Mutating a nanobody against a Penicillium protein

The target is a Penicillium protein designated Str. FM013, possibly just one domain of it.

Target sequence: MTRVTRWSDKEVTVAVYFTSRGVRPKSVRCLLKRRGFDRSCDAIESKVALVLKQHAHLRGPKGPKRRWDWRTVDGWIDDLLGSPESVNTLINITFEDAEDVASFAAS

Starting nanobody: QVQLQESGGGLVQPGGSLRLSCAASGDISSILAMGWYRQSPGKQRELVATILSDGIALHVYSVKGRFTISRENAKNAWYLQMNSLKPEDTGVYYCHALLSGRRKSWGQGTQVTVSS

Here is the predicted structure of the unmutated complex.
């Protein structure tokens, strides 16, 4: 059951951070691609689901409007990458990111 | 063409709040994204927050939980609500529009000073 391509901690950081903020899979794919990572929308959705299964505390109490706990997510990501500076490099939105995401939203 | 007019900057004590406004005029439908940038003395201009055409707001980590970008469609206006201000938030804040056809528009900048 070994996967051919493993998700790096950087890829996980991008996918989890932006998904937790409501960014849709198509846009998360753009953000990953700009950072040199090539993942399908289905792969992104599956990976985030797996992370939530393994780390249920990243979301608040169960309910019809269950939300991500952004403070816990940010701490978890900081631990995953070992420094807030490494995280900031990946999650800061650039002009090019906004352009990519806007192009997909318009299509 | 899109023109951006900024307002709301000023002097505030640490822990205080300010609300920056950015009013857009002209070809509003060409706006793909709006953002707030800031430039501290001696540093490069940096993104603070952006709001995409689909309404998704994104904030840089350093201002998360303290700043909120928002949009008021009826007024063609965008805002940056800044709470729990710190001296390191001091700088010139610029409104920026990413436009169709790879065009850009900047506001004139508004000074925010956080000092006791």
């Amino acid at each position: 059951m070994t996967r051919v391509t493993r998700w790096s901690d950087k890829e996980v950081t991008v996918a989890v951070y932006f998904t937790s903020r409501g960014v849709r899979p198509k846009s998360v794919r753009c953000l990953l691609k700009r950072r040199g990572f090539d993942r399908s929308c289905d792969a992104i959705e599956s990976k985030v689901a797996l992370v939530l299964k393994q780390h249920a505390h990243l979301r608040g109490p169960k309910g019809p409007k269950r939300r991500w706990d952004w403070r816990t997510v940010d701490g978890w990501i900081d631990d995953l990458l070992g420094s807030p500076e490494s995280v900031n490099t990946l999650i800061n939105i650039t002009f090019e990111d906004a352009e990519d995401v806007a192009s997909f939203a318009a299509s | 063409q899109v023109q951006l007019q900024e307002s709301g900057g000023g002097l505030v004590q640490p822990g205080g709040s300010l609300r920056l406004s950015c009013a857009a005029s002209g070809d509003i439908s060409s706006i793909l994204a709006m953002g707030w940038y800031r430039q501290s003395p001696g540093k490069q201009r940096e993104l603070v927050a952006t709001i995409l055409s689909d309404g998704i707001a994104l904030h840089v980590y350093s201002v998360k939980g303290r700043f909120t970008i928002s949009r008021e469609n009826a007024k063609n206006a965008w805002y940056l609500q800044m709470n729990s201000l710190k001296p390191e938030d001091t700088g010139v804040y610029y409104c920026h529009a990413l436009l169709s056809g790879r065009r850009k528009s900047w506001g004139q900048g508004t000074q925010v000073t956080v000092s006791s």

The site is largely helical, taking in target residues around F18 and the stretch from P84 to S107. All structures and binding outcomes here are computed, and none comes from an assay. Numbering is sequential along each chain, with no antibody scheme. Each round mutates the parent, the best design so far, beginning with a nanobody that has no reliable pose on the target.

Round 1. Problem: Do I to F at position 56 (CDR2) and L to W at position 98 (CDR3) compromise recognition? Solution: Yes, predicted recognition suffers, and the parent stays. Both add aromatic bulk, but neither design docks reliably, so contacts cannot explain the loss.

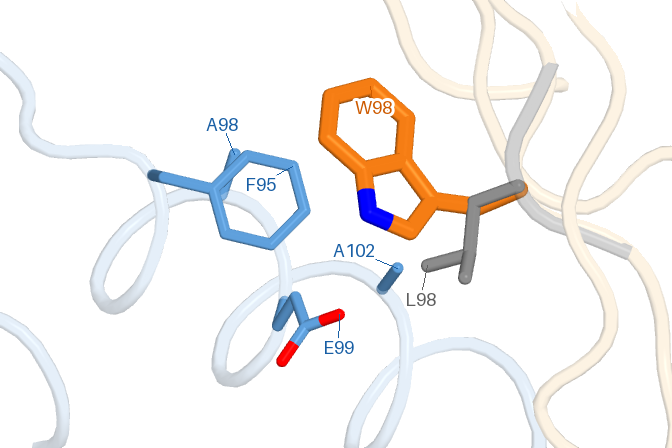
L to W at position 98 near target F95, A98, E99 and A102, with the old binder overlaid on the new pose (old side chain gray, new orange, target blue). The close-ups each come from a single predicted structure, whose polar contacts are dashed; the text goes by what most predictions agree on, which may be fewer bonds.

Round 2. Problem: Is T to E at position 50, in CDR2, bad news for binding? Solution: Yes, predicted binding weakens, and the mutation is dropped. A small neutral side chain becomes longer and charged, with no trustworthy pose to show why that hurts.

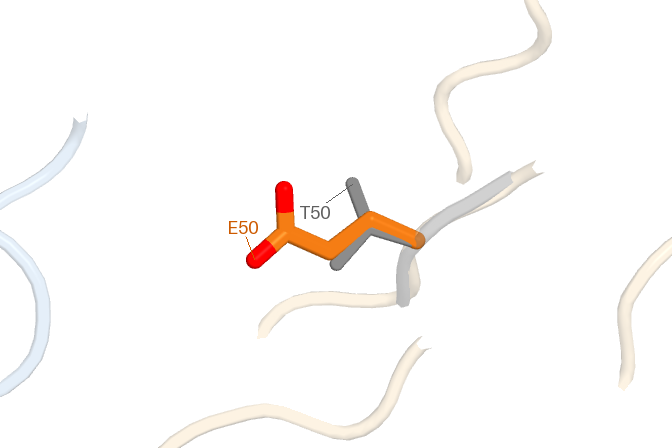
T to E at position 50, old binder overlaid on the new pose, with no target residue close enough to draw.

Round 3. Problem: Is I to W at position 56 an upgrade over the parent? Solution: No, it is a predicted downgrade. The pose remains uncertain, but this time an aromatic ring at 56 is unfavorable by itself.

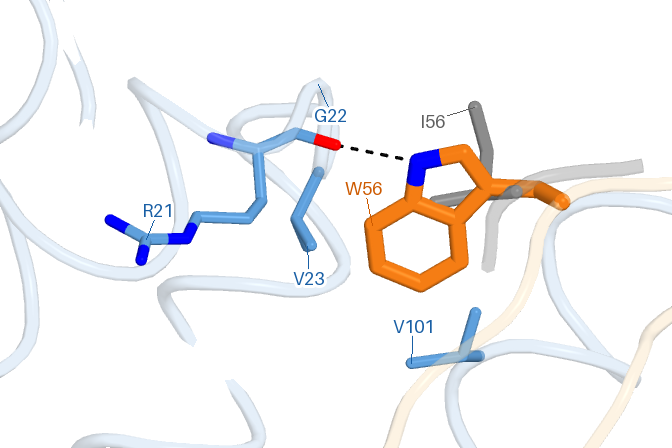
I to W at position 56 near target R21, G22, V23 and V101.

Round 4. Problem: Is a variant with T to I at position 50 and L to Q at position 98 worth synthesizing for tighter binding? Solution: Probably not; predicted binding looks unchanged, and the parent stays. One position loses polarity and the other gains it, without settling the pose.

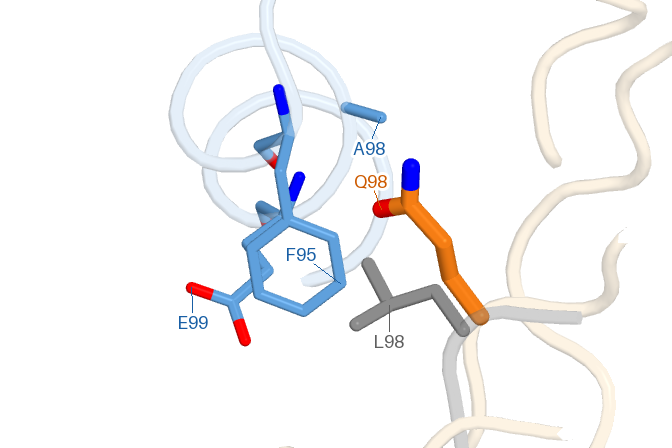
L to Q at position 98 near target F95, A98 and E99.

Round 5. Problem: With L to S at position 98, does the nanobody bind more tightly or more loosely? Solution: Neither; it is expected to bind about as well, so leucine is retained. With no dependable pose, the larger side chain may have no steady contact to lose.

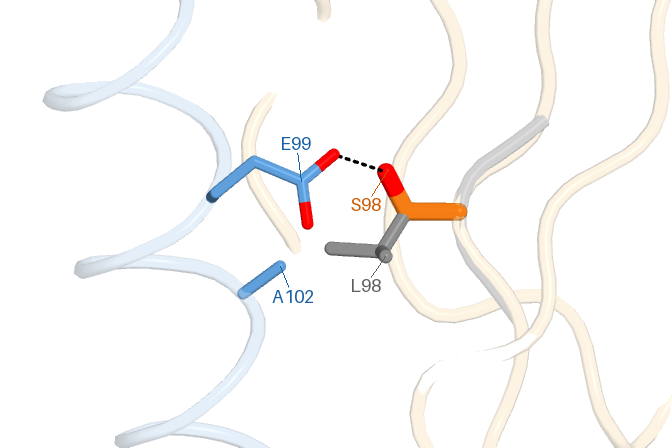
L to S at position 98 near target E99 and A102, old binder overlaid on the new pose.

Round 6. Problem: What is the verdict on L to E at position 32 (CDR1) with L to W at position 58 (CDR2)? Solution: Detrimental, by prediction, and both are discarded. Charge and bulk arrive together and docking stays unresolved, so neither can be singled out.

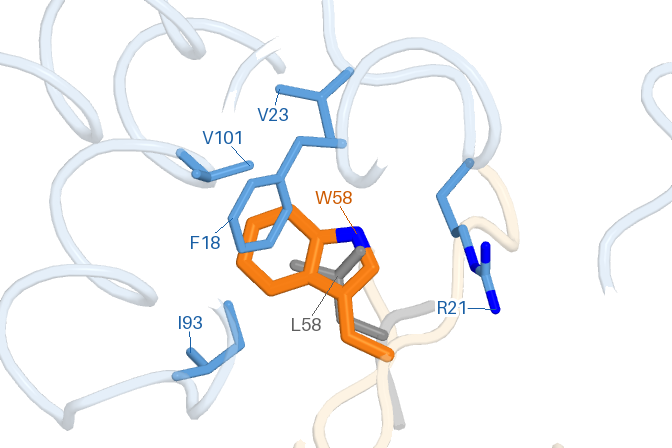
L to W at position 58 near target F18, R21, V23, I93 and V101.

Round 7. Problem: Does T to D at position 50 compromise recognition? Solution: Yes, modelled recognition declines, and the parent stays. Again there is no firm pose, but two acids have now lost here, suggesting that negative charge suits position 50 poorly.

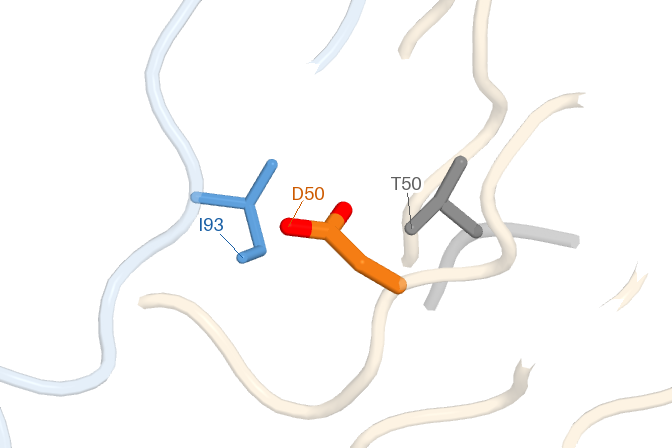
T to D at position 50 near target I93.

Round 8. Problem: Are A to M at position 33 (CDR1) and G to S at position 101 (CDR3) bad news? Solution: No, predicted binding rises, and this becomes the parent. A reliable pose emerges, with binder M33 resting against target A98, while binder S101 makes no lasting contact. Methionine's flexible, nonpolar reach plausibly suits that surface, though serine could help by restraining its loop; the pair shares the credit.

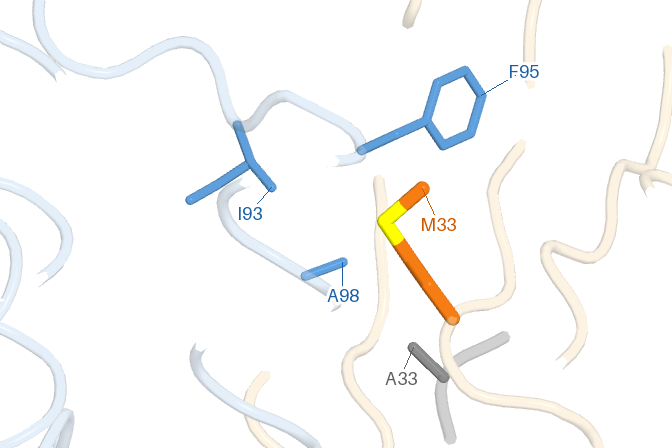
A to M at position 33 near target I93, F95 and A98.

Round 9. Problem: Are L to Y at position 32 and L to F at position 98 an upgrade? Solution: No, they are a predicted downgrade and are dropped. The parent's L32 lies against target A102 and its L98 against target E99. With rings at both positions the pose becomes uncertain, perhaps through crowding.

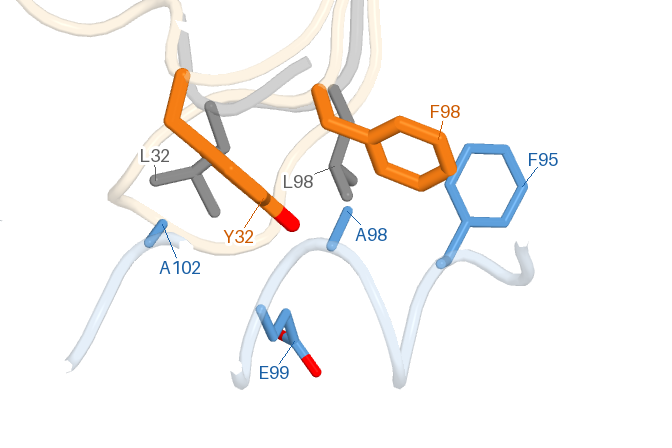
L to Y at position 32 and L to F at position 98 near target F95, A98, E99 and A102, variant overlaid on the parent's pose.

Round 10. Problem: Is I to W at position 56, combined with L to I at position 98, worth synthesizing? Solution: No, it is predicted to bind far worse. Binder I56 had nestled against target G22, and binder L98 against target E99; now no dependable pose remains. Tryptophan is a suspect given round 3, though isoleucine's different branching may also matter.

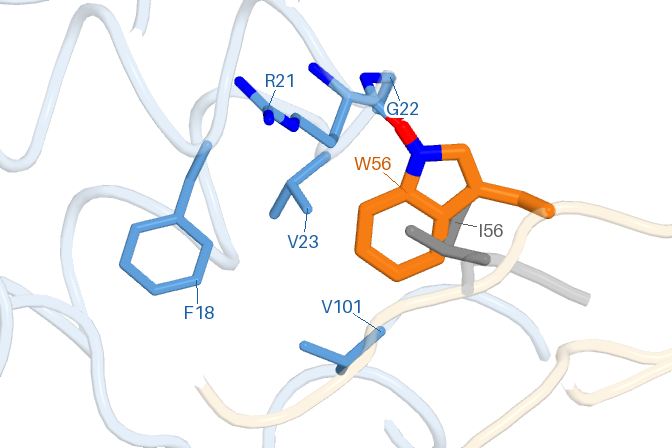
I to W at position 56 near target F18, R21, G22, V23 and V101.

Round 11. Problem: Do L to K at position 32 and S to R at position 53 (CDR2) tighten or loosen binding? Solution: They tighten it in the prediction, and both carry forward. Lysine's hydrocarbon stem keeps leucine's contact with target A102. Binder S53 only grazed target A105, and arginine finds no steady partner. Elsewhere, binder I56 gains target V23, and binder L58 trades target I93 for V101. This reseating may explain the gain, but neither mutation is isolated.

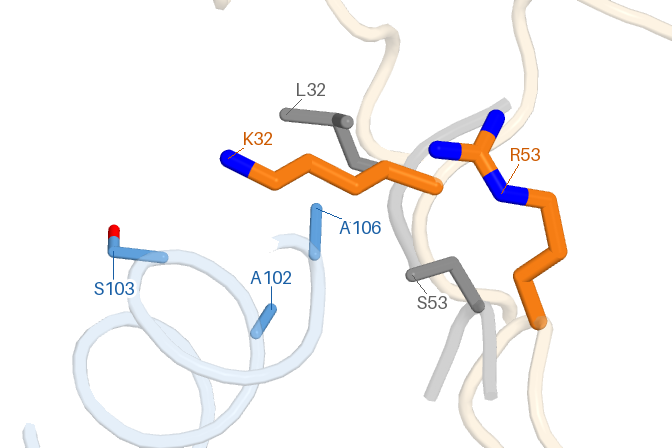
L to K at position 32 and S to R at position 53 near target A102, S103 and A106, old binder overlaid on the new pose.

Round 12. Problem: What is the verdict on K to R at position 104, in CDR3? Solution: Beneficial, by prediction, giving a new parent. Both side chains lie against target F95, so the contacts alone do not explain it. Arginine's flat guanidinium group may sit better on the aromatic ring.

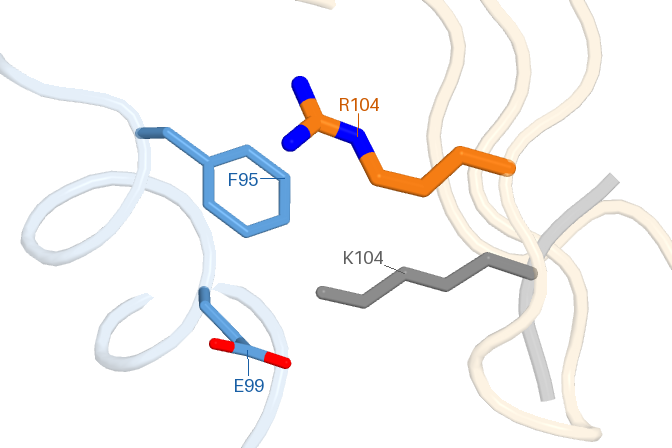
K to R at position 104 near target F95 and E99.

Round 13. Problem: Does L to P at position 52, in CDR2, compromise recognition? Solution: Yes, predicted recognition falls sharply, and the parent stays. Leucine touches target V101 and A102, whereas the proline variant has no reliable pose. Proline restricts the backbone and lacks an amide hydrogen, so it may distort the loop.

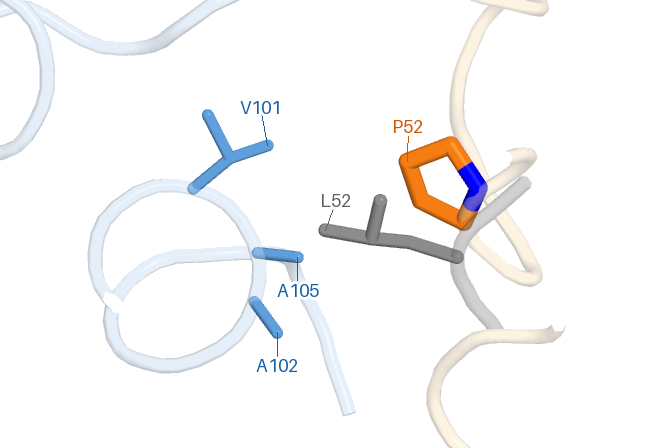
L to P at position 52 near target V101, A102 and A105.

Round 14. Problem: Are D to Y at position 54 (CDR2) and I to A at position 56 bad news? Solution: Yes, predicted binding suffers badly, and both are dropped. Binder D54 had hydrogen-bonded to the backbone of target A106, while binder I56 covered target G22 and V23. The pose is now unresolved, and losing either the polar anchor or the nonpolar cover could be responsible.

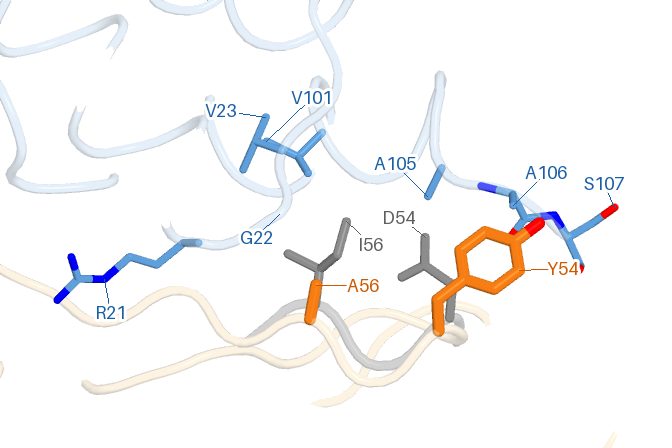
D to Y at position 54 and I to A at position 56 near target G22, V23, V101 and A106, variant overlaid on the parent's pose.

Round 15. Problem: Are M to F at position 33 and L to P at position 58 an upgrade? Solution: No, they are a large predicted downgrade. In the retained parent, M33 fits against target F95 and A98, and L58 against target F18 and V101. The variant docks unreliably, perhaps because a rigid ring, a constrained backbone or both disturb this hydrophobic packing.

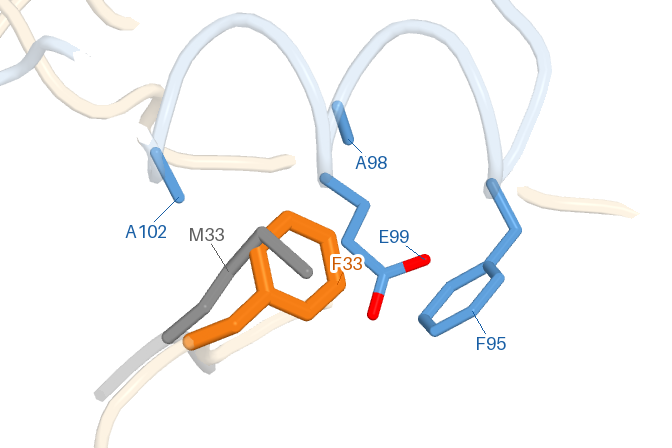
M to F at position 33 near target F95, A98, E99 and A102, variant overlaid on the parent's pose.

Round 16. Problem: Is A to D at position 57, in CDR2, worth synthesizing? Solution: No, it is expected to bind much worse. Alanine only brushes target R21, and although an acid might pair with arginine, the pose becomes uncertain. So slight a contact does not explain so large a loss.

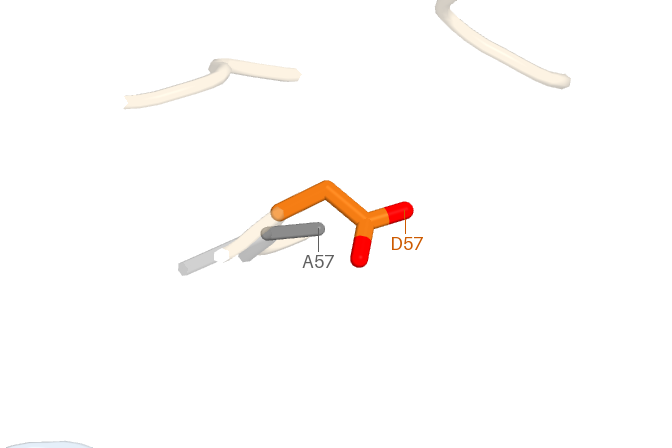
A to D at position 57, with no target residue close enough to draw.

Round 17. Problem: Does D to V at position 54 tighten or loosen binding? Solution: It loosens predicted binding greatly, so aspartate stays. Valine touches target A106 but cannot make aspartate's hydrogen bond to its backbone. Binder K32, M33 and Y37 gain contacts, while binder L47, I56 and L58 lose target T94, V23 and F18 respectively. The polar anchor appears to matter, consistent with round 14.

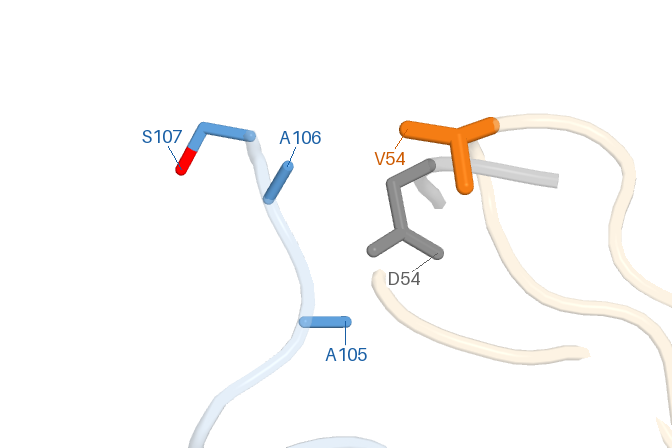
D to V at position 54 near target A105, A106 and S107.

Round 18. Problem: What is the verdict on L to D at position 52? Solution: Strongly beneficial, by prediction, and it is kept. Aspartate retains target A102 but gives up V101. Binder K32 now touches and hydrogen-bonds to target S103, and binder M33 reaches target A102, although binder I56 loses target V23. A short side chain may let CDR1 settle closer without the backbone restriction proline imposes.

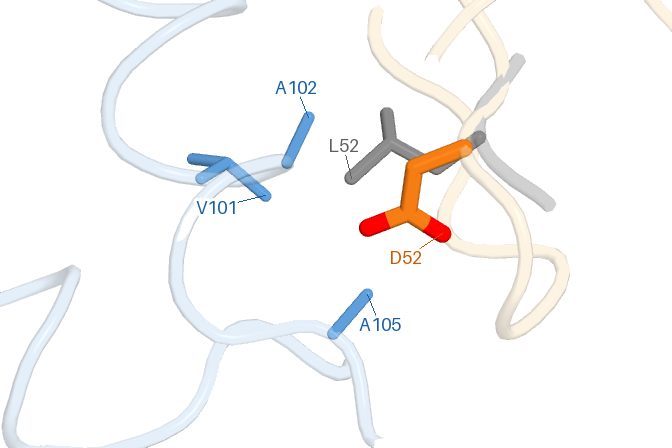
L to D at position 52 near target V101, A102 and A105.

The round 18 design is the best overall, with a confidently modelled interface and far better predicted binding than the start. It carries K32, M33, D52, R53, S101 and R104.

Final nanobody: QVQLQESGGGLVQPGGSLRLSCAASGDISSIKMMGWYRQSPGKQRELVATIDRDGIALHVYSVKGRFTISRENAKNAWYLQMNSLKPEDTGVYYCHALLSSRRRSWGQGTQVTVSS

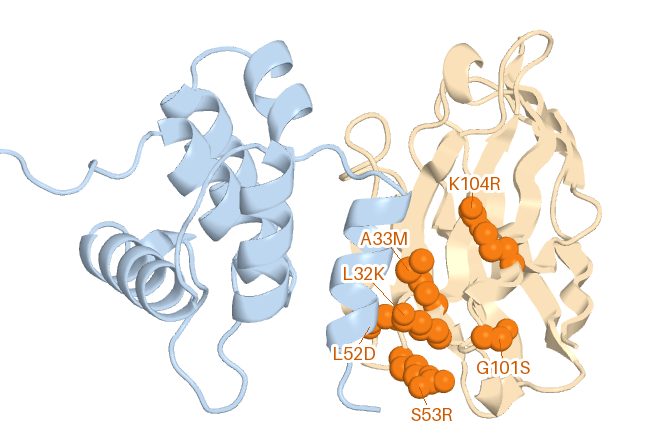
The whole final complex, target pale blue and binder pale orange, with side chains that differ from the start as orange spheres.

What does this target want? The predictions favor flexible nonpolar cover for its F95, A98 and A102, supplied by binder M33 and supported by T50, L98, R104 and the stem of K32. They also favor aliphatic side chains at binder 56 and 58, which between them meet target F18, G22, I93 and V101.

Beside that patch, they favor polar anchors. Binder D54 bonds to the backbone of target A106 and forms a salt bridge with target R24, binder K32 bonds to target S103, and binder R53 to the backbone of target S107. Aspartate is preferred at 52 and arginine at 104. The unmutated framework contributes too: its L47 and V60 meet target I93, its Y61 lies against target V87, N88, I91 and N92, and its K64 pairs with target D74.

The predictions disfavor acids at binder 50 or 57, proline at 52, valine at 54 and tryptophan at 56. Other aromatic replacements, alanine at 56, proline at 58, glutamate at 32 and isoleucine at 98 lost only in pairs, so the case against each is weaker.